Mutations in a nanobody designed against ribosomal protein bS6

The surface that this nanobody covered was a face of β-sheet, with an adjoining loop, on the small ribosomal subunit protein bS6 from Spirochaetales. All structures and binding effects described here came from computation, and nothing was measured in the laboratory.

Target sequence: MRKYEFMVVFNTNEDKYNAGLESVKKILSDAGVVVEEEKPYGDRDLCYEIKKEKKGRYILFNIQAAPEKIIEIDRLVKLNTNVLTFMFVRVEK

Starting nanobody: QVQLQESGGGLVQTGGSLRLSCKASGRTFRIKAMAWSRQAPGKQREFVASIEWSGGRTYYSGSVKGRFTVSRDNAKETVYLQMNDLKPEDSAVYYCAASRFATASSDDDFYDYWGRGTQVTVSS

Here is the predicted structure of the unmutated complex.
């Protein structure tokens, strides 16, 4: 188990946001991820359009996950149309 | 801990050019994007340009598009801002910033690391 920062940018429409958030949480749970903190970073203007959206809702998840599961989580989250973009950052080298 | 150091500011005549540099040091493996912002006296800090560390995607504010170019040299851990056709309204303190995320925000609090700034003054 290693610590990651998982930043996810959701659609700001409330129905799409709620659907996207529920899907991400299920993906994390199914992969055995421990969510230490779910930290809102707010609705923000994007530097460029993503999936035709000019705004995004940023949520930072501080997580512990098995490194081998990160690839699977990445694949599943990429399929979520309510997620505009995301990034994993390992906390330590 | 990442430290950013800007250089290249100074006094230049209208229509002139300057190139700013921002050298990153410390735990630079955390940097995924870098940006330039500027602040004139009595004004709010405004976004100027950004570049993603991987892939080199760039974005420019409307006020500088076509005149300024952001670029990077990953081997030197340095970002550049080439400023051409400078105008008096470009006078400001220019700040270099870096984020551990490359996720498309120009908001100041998205950037984790900030330099001390370098003064650019454009005379008429």

Residues are numbered sequentially along each chain, not by an antibody scheme. The target's sheet offered a hydrophobic patch of Met7, Met87 and Val89, bordered by Glu5, Arg44 and Tyr58, while its loop presented Cys47 and Tyr48. The nanobody laid CDR3 across the sheet, CDR2 against the loop and CDR1 toward the target's C-terminal end. Every mutation was in the nanobody. Each design was made from, and compared with, the reference, meaning the best design up to that point.

1. The first design changed phenylalanine 101 to leucine in CDR3, where the ring had rested against the target's Glu5, Met7, Met87 and Val89. Predicted affinity fell, and the starting sequence remained the reference. The complex could not be modelled with confidence. Leucine is hydrophobic too, so the patch may have needed the breadth of a flat ring.

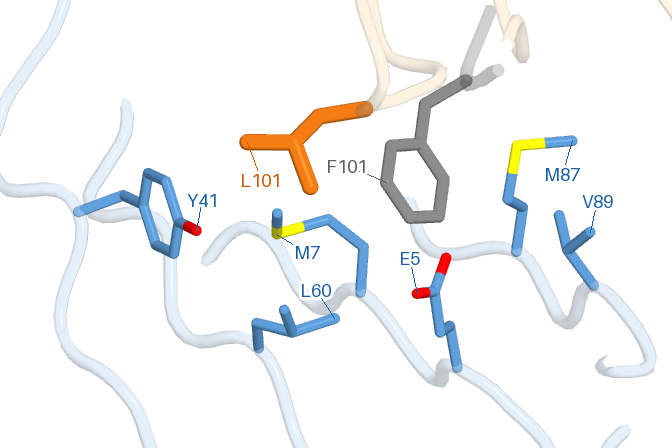
Phenylalanine 101 to leucine near target Met7, Met87 and Val89, with the old side chain gray, the new one orange and target residues blue. In every panel, a dashed line is a polar contact in that particular model; only those that persist from model to model count as bonds in the text.

2. This design combined tyrosine 59 to arginine in CDR2 with phenylalanine 110 to leucine in CDR3. The tyrosine had touched target Cys47, and the phenylalanine target Met7 and Tyr58. The pair was predicted to be strongly deleterious and was dropped. No reliable binding mode emerged. Lost aromatic packing was a plausible cause, though the two mutations could not be separated.

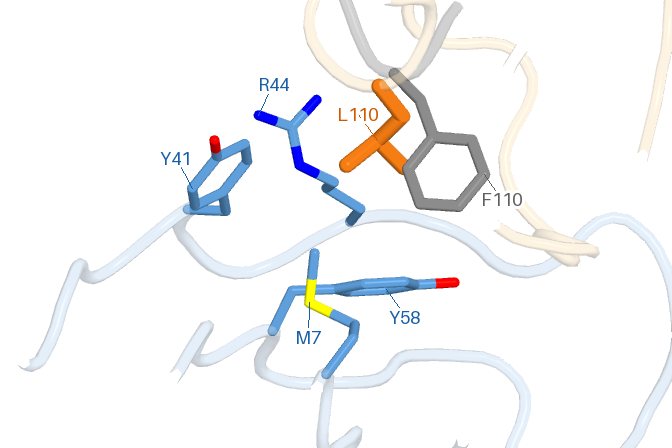
Phenylalanine 110 to leucine, with target Met7, Tyr41, Arg44 and Tyr58.

3. In CDR3, serine 105 to threonine was paired with serine 106 to threonine. The first serine had leaned on target Tyr58, and the second had only grazed target Cys47. Predicted affinity rose, and this design became the reference. Thr105 kept the contact with Tyr58, while Thr106 now sat firmly against Cys47. Threonine keeps the hydroxyl and adds a branching methyl group, which may have filled space and steadied the loop. The credit belonged to the pair.

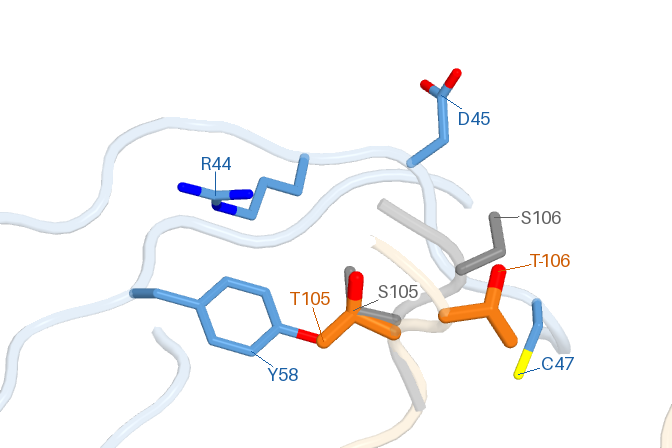
Serine 105 to threonine and serine 106 to threonine, with target Arg44, Asp45, Cys47 and Tyr58.

4. Two CDR2 mutations came next, glutamate 52 to leucine and arginine 57 to leucine. The glutamate had hydrogen-bonded to target Tyr48, and the arginine had lain against the same residue. Together they were predicted to be deleterious. Leu57 still met Tyr48, but Leu52 found no lasting partner. Nanobody Phe29 also left target Glu92, and nanobody Thr103 lost its backbone hydrogen bond to target Tyr58. Removing a polar anchor that leucine cannot replace may have loosened the wider interface.

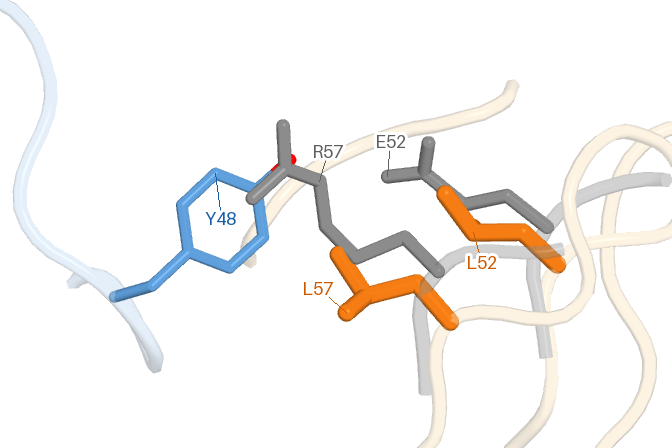
Glutamate 52 to leucine and arginine 57 to leucine, beside target Tyr48.

5. Phenylalanine 29 to isoleucine in CDR1 was tried with aspartate 107 to alanine in CDR3. The ring had contacted target Glu92, and the aspartate had formed a salt bridge with target Arg44. Predicted affinity fell. Both smaller side chains scarcely reached their former partners, so either the lost charge pair or the lost packing could have been responsible.

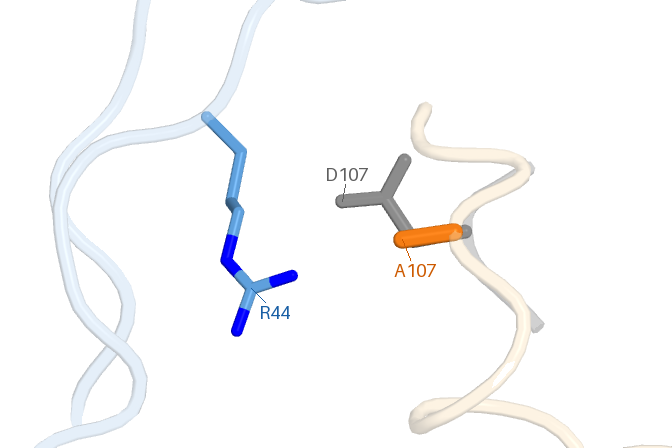
Aspartate 107 to alanine, beside target Arg44.

6. Here phenylalanine 29 to tyrosine accompanied a reversion, threonine 105 to serine. The old residues had touched target Glu92 and Tyr58, respectively. The result was a fall in predicted affinity. Tyr29 stayed against Glu92, but Ser105 only brushed its surroundings. CDR3 shifted its contacts: Arg100 gained a hydrogen bond to target Tyr41, Phe101 reached target Leu60 and Ala102 met target Met87, while Phe110 lost target Met7 and Tyr41. This fitted the idea that Thr105 helped seat the loop, although Tyr29 may have contributed.

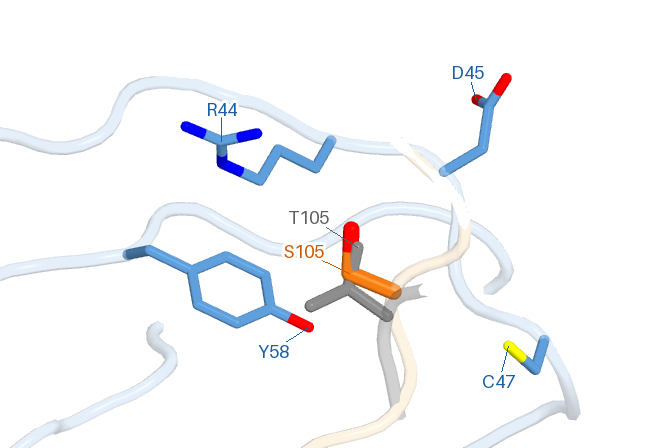
Threonine 105 to serine, with target Arg44, Asp45, Cys47 and Tyr58.

7. This design carried tyrosine 59 to leucine and, in CDR3, alanine 104 to isoleucine. The tyrosine had touched target Cys47, while the alanine had made a backbone-to-backbone hydrogen bond with Cys47 and nestled against target Tyr48. The combination was predicted to be deleterious. Leu59 and Ile104 preserved those contacts, Ile104 added target Leu46, and CDR1 gained contacts, including a salt bridge from Arg30 to target Glu5. However, nanobody Glu52 lost its hydrogen bond to Tyr48, and Thr103 and Thr105 both let go of target Tyr58. The bulkier isoleucine may have displaced its neighbors.

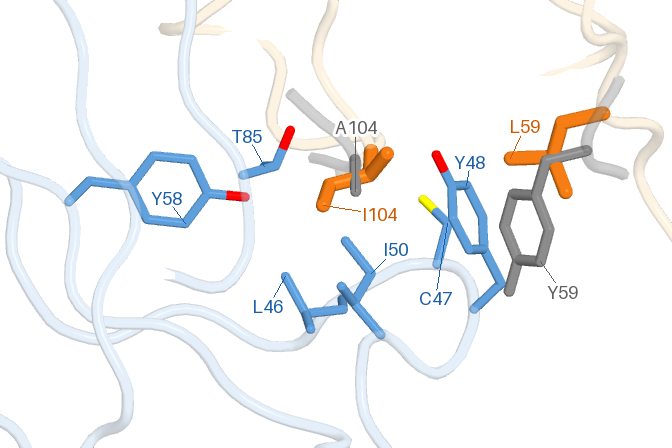
Alanine 104 to isoleucine and tyrosine 59 to leucine, with target Leu46, Cys47, Tyr48 and Tyr58.

8. Tyrosine 59 to lysine was made alone, again replacing the ring beside target Cys47. It was predicted to be neutral, and design 3 stayed the reference. Lys59 still touched Cys47, presumably through its aliphatic stem. CDR1 gained contacts with target Glu5, Arg90 and Lys93, while nanobody Phe101 lost target Met87. Position 59 apparently did not need a ring, which cast more suspicion on the partner mutations in designs 2 and 7.

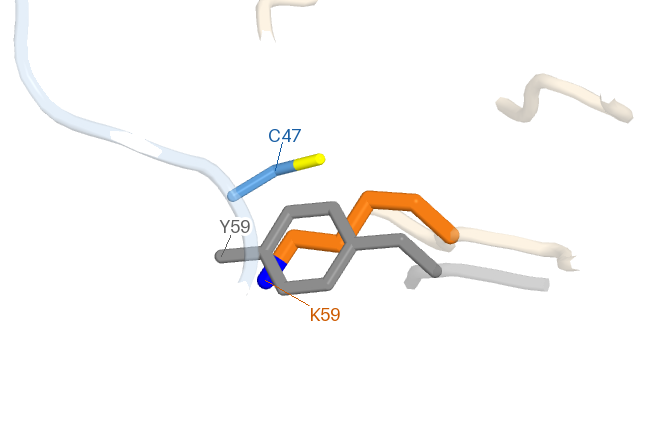
Tyrosine 59 to lysine, beside target Cys47.

9. Threonine 103 to tyrosine altered a CDR3 residue that had touched target Met87 and hydrogen-bonded through its backbone to target Tyr58. Predicted affinity declined. Tyr103 kept both interactions and reached target Thr85, and new contacts formed from nanobody Phe47 to target Cys47 and from Thr105 to target Arg44. But nanobody Ala104 came off target Tyr48, and Thr106 off Cys47. The long, rigid ring seemed to fit only at the expense of the residues following it.

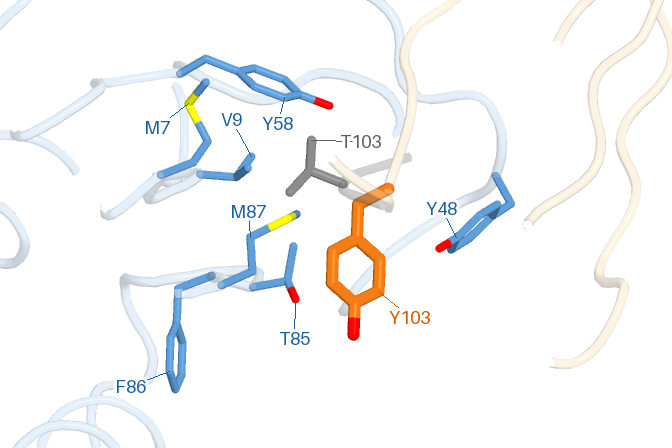
Threonine 103 to tyrosine, with target Met7, Tyr58, Thr85 and Met87.

10. Arginine 57 to methionine was combined with aspartate 109 to tyrosine in CDR3. The arginine had flanked target Tyr48, and the aspartate had formed a salt bridge with target Arg44. Predicted affinity fell sharply. The nanobody could not be placed reliably, so new contacts were unknown. Losing the charge opposite Arg44 was a reasonable suspect, though the methionine was not cleared.

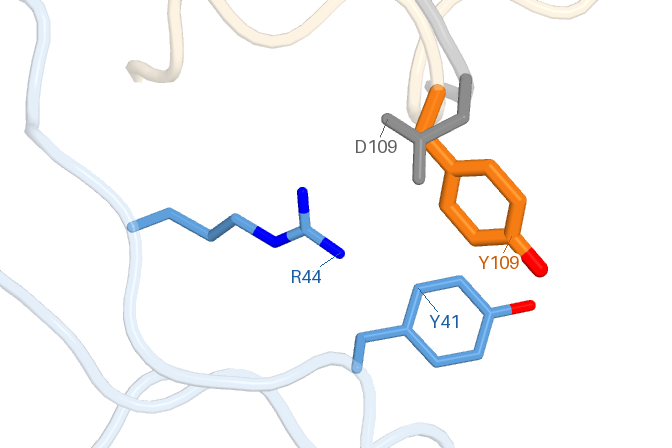
Aspartate 109 to tyrosine, with target Tyr41 and Arg44.

11. This design joined phenylalanine 101 to histidine with alanine 104 to valine. The phenylalanine had covered the target's hydrophobic patch, and the alanine had held target Cys47 and Tyr48. The pair was predicted to be deleterious. The nanobody adopted a different pose, with His101 against target Ile71 and Val104 only skimming target Asp74, Met87 and Phe88. A more polar ring and a branched side chain, introduced together, probably undermined the original fit.

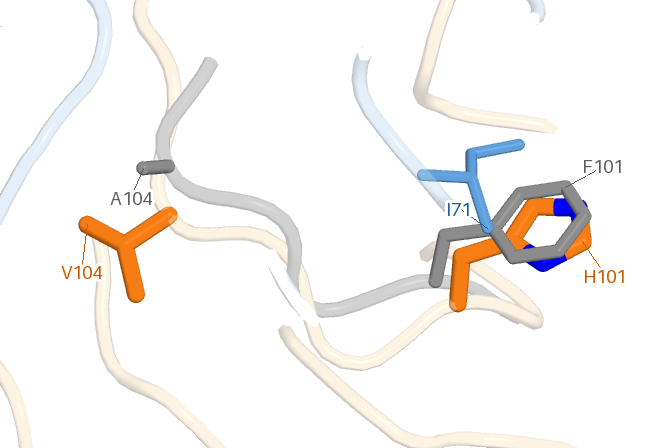
Phenylalanine 101 to histidine and alanine 104 to valine, with target Ile71 and the earlier nanobody superimposed on this design's pose.

12. Threonine 103 to leucine returned to the residue that touched target Met87 and bonded through its backbone to target Tyr58. The mutation was predicted to be beneficial, and this design replaced design 3 as the reference. Leu103 retained both interactions and extended to target Met7 and Phe86. A medium-sized aliphatic side chain apparently filled this hydrophobic recess better than threonine, without the disturbance seen with tyrosine.

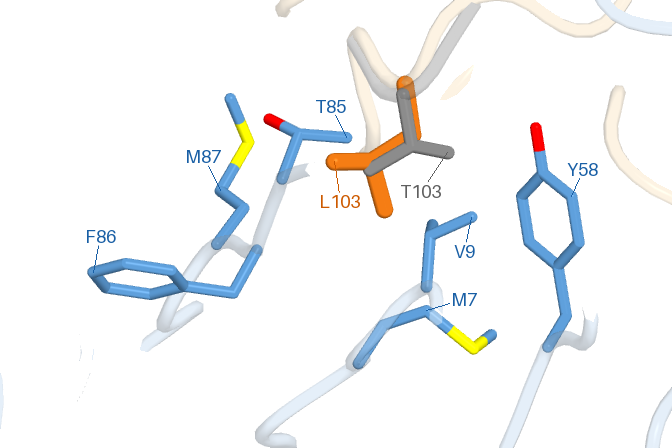
Threonine 103 to leucine, with target Met7, Tyr58, Phe86 and Met87.

13. Next door, alanine 102 to leucine enlarged a residue that had made only glancing contact with target Met87. A large fall in predicted affinity followed. Leu102 engaged Met87 no better. Nanobody Tyr59 gained target Tyr48, but Glu52 lost its hydrogen bond to that residue, and Arg100 no longer lay against target Glu5. The extra bulk seemed to have no pocket to fill and may have distorted the loop.

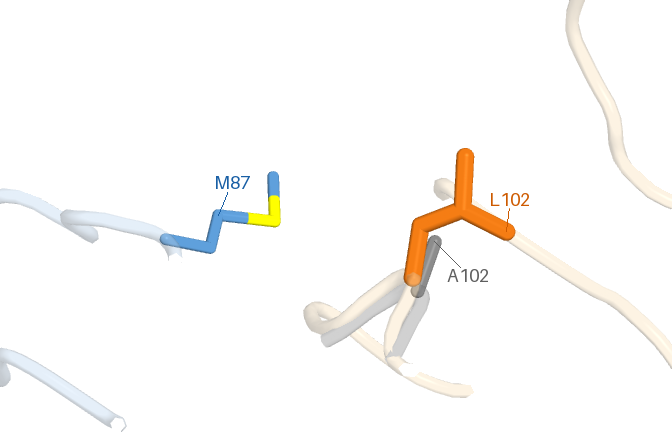
Alanine 102 to leucine, beside target Met87.

14. Phenylalanine 101 to histidine was now paired with aspartate 109 to proline. The ring had sat on target Met7, Met87 and Val89, and the aspartate had paired with target Arg44. This was predicted to be strongly deleterious, and no dependable model of the complex was obtained. Histidine is a polar partner for that patch, and proline both removes the charge and restricts the backbone, so either could have done the damage.

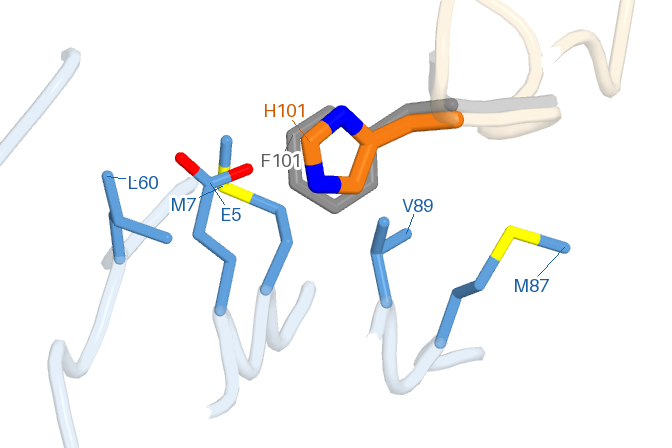
Phenylalanine 101 to histidine, with target Glu5, Met7, Leu60, Met87 and Val89.

15. Alanine 104 to serine added just a hydroxyl to the residue that bonded to the backbone of target Cys47 and touched target Tyr48. Predicted affinity fell. Ser104 kept both interactions, so the contacts did not explain the loss. Possibly the hydroxyl was shielded from water without finding a partner.

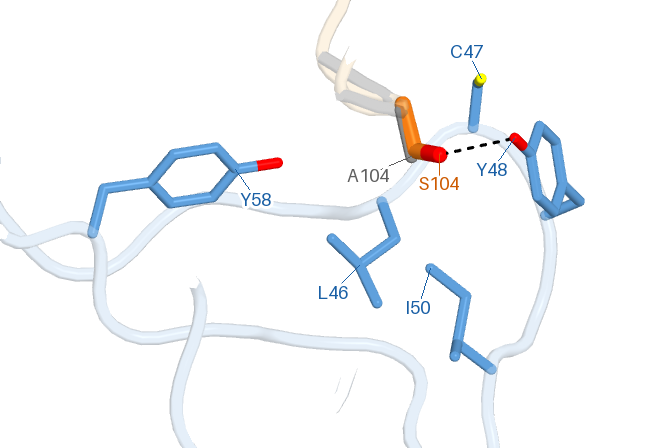
Alanine 104 to serine, with target Leu46, Cys47, Tyr48 and Ile50.

16. Glutamate 52 to arginine was tried with alanine 104 to leucine. Both old residues had engaged target Tyr48, and the alanine had also bonded to the backbone of target Cys47. Predicted affinity dropped steeply. Arg52 hardly reached Tyr48, and Leu104 kept its backbone bond but leaned on Cys47 instead of Tyr48. Nanobody Phe101 lost target Met87 as Ala102 gained it, and Thr105 traded target Tyr58 for a hydrogen bond to the backbone of target Asp45. Charge reversal and crowding may both have weakened the hold on Tyr48.

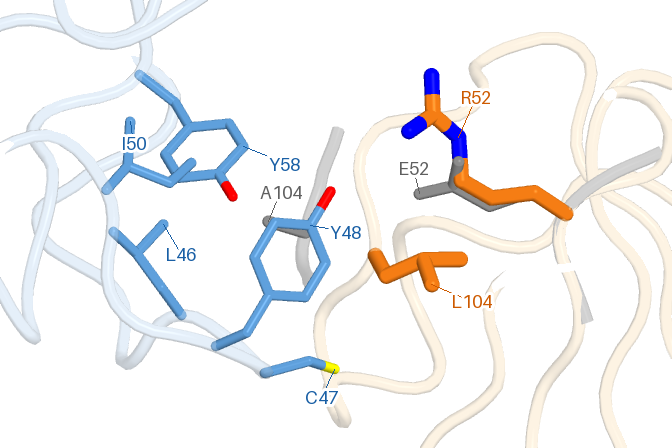
Alanine 104 to leucine and glutamate 52 to arginine, with target Cys47, Tyr48 and Tyr58.

17. Arginine 100 to tyrosine was combined with leucine 103 to methionine, both in CDR3. The arginine had formed a salt bridge with target Glu5, and the leucine had contacted target Met7, Phe86 and Met87, with its backbone bonded to Tyr58. The design was predicted to be strongly deleterious. Met103 kept the leucine's contacts and added target Thr85, whereas Tyr100 abandoned Glu5 for target Val89. In CDR1, Phe29 lost target Glu92 and Arg30 gained a hydrogen bond to the backbone of target Arg90. The broken salt bridge was the likelier cause, though it was not isolated.

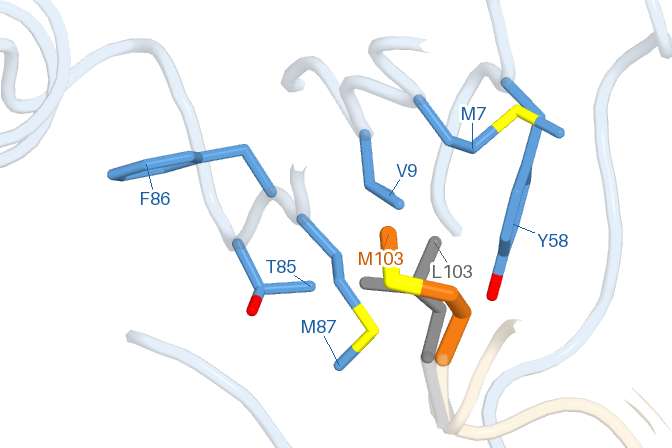
Leucine 103 to methionine, with target Met7, Thr85, Phe86 and Met87.

The best overall was design 12, which carried threonine 103 to leucine, serine 105 to threonine and serine 106 to threonine. Its predicted affinity was far higher than that of the starting nanobody, although confidence in its modelled interface was only moderate.

Final nanobody: QVQLQESGGGLVQTGGSLRLSCKASGRTFRIKAMAWSRQAPGKQREFVASIEWSGGRTYYSGSVKGRFTVSRDNAKETVYLQMNDLKPEDSAVYYCAASRFALATTDDDFYDYWGRGTQVTVSS

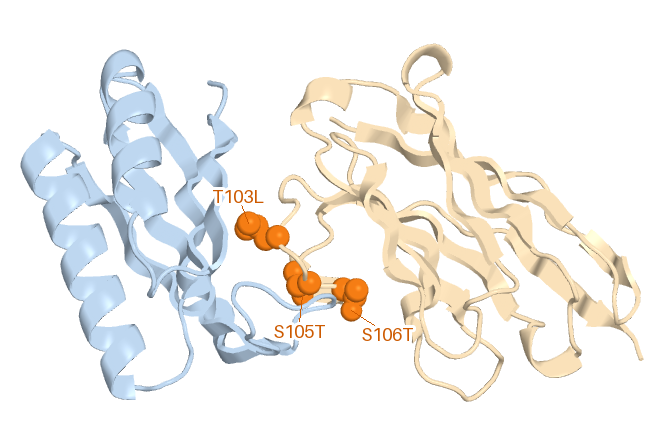
The final complex, with the target pale blue, the nanobody pale orange and the side chains that differ from the start as orange spheres.

For this target, the predictions favored a hydrophobic CDR3 center fitted closely to the sheet. That meant phenylalanine at nanobody position 101 over target Met7, Met87 and Val89, and leucine at 103 against target Met7, Phe86 and Met87. They favored alanine at 102 and 104, with the backbone of 104 bonded to target Cys47, and threonines at 105 and 106 against target Tyr58 and Cys47.

Around that center they favored keeping nanobody Arg100 opposite target Glu5, Asp107 and Asp109 opposite target Arg44, Glu52 and Arg57 at target Tyr48, Phe110 on target Met7 and Tyr58, and Phe29 at target Glu92. The evidence for these came only from paired mutations. Position 59 tolerated lysine as well as tyrosine. The changes to avoid, by these predictions, were replacing the phenylalanine at 101, adding bulk at 102, adding bulk or a hydroxyl at 104, placing tyrosine at 103, and giving up the surrounding salt bridges.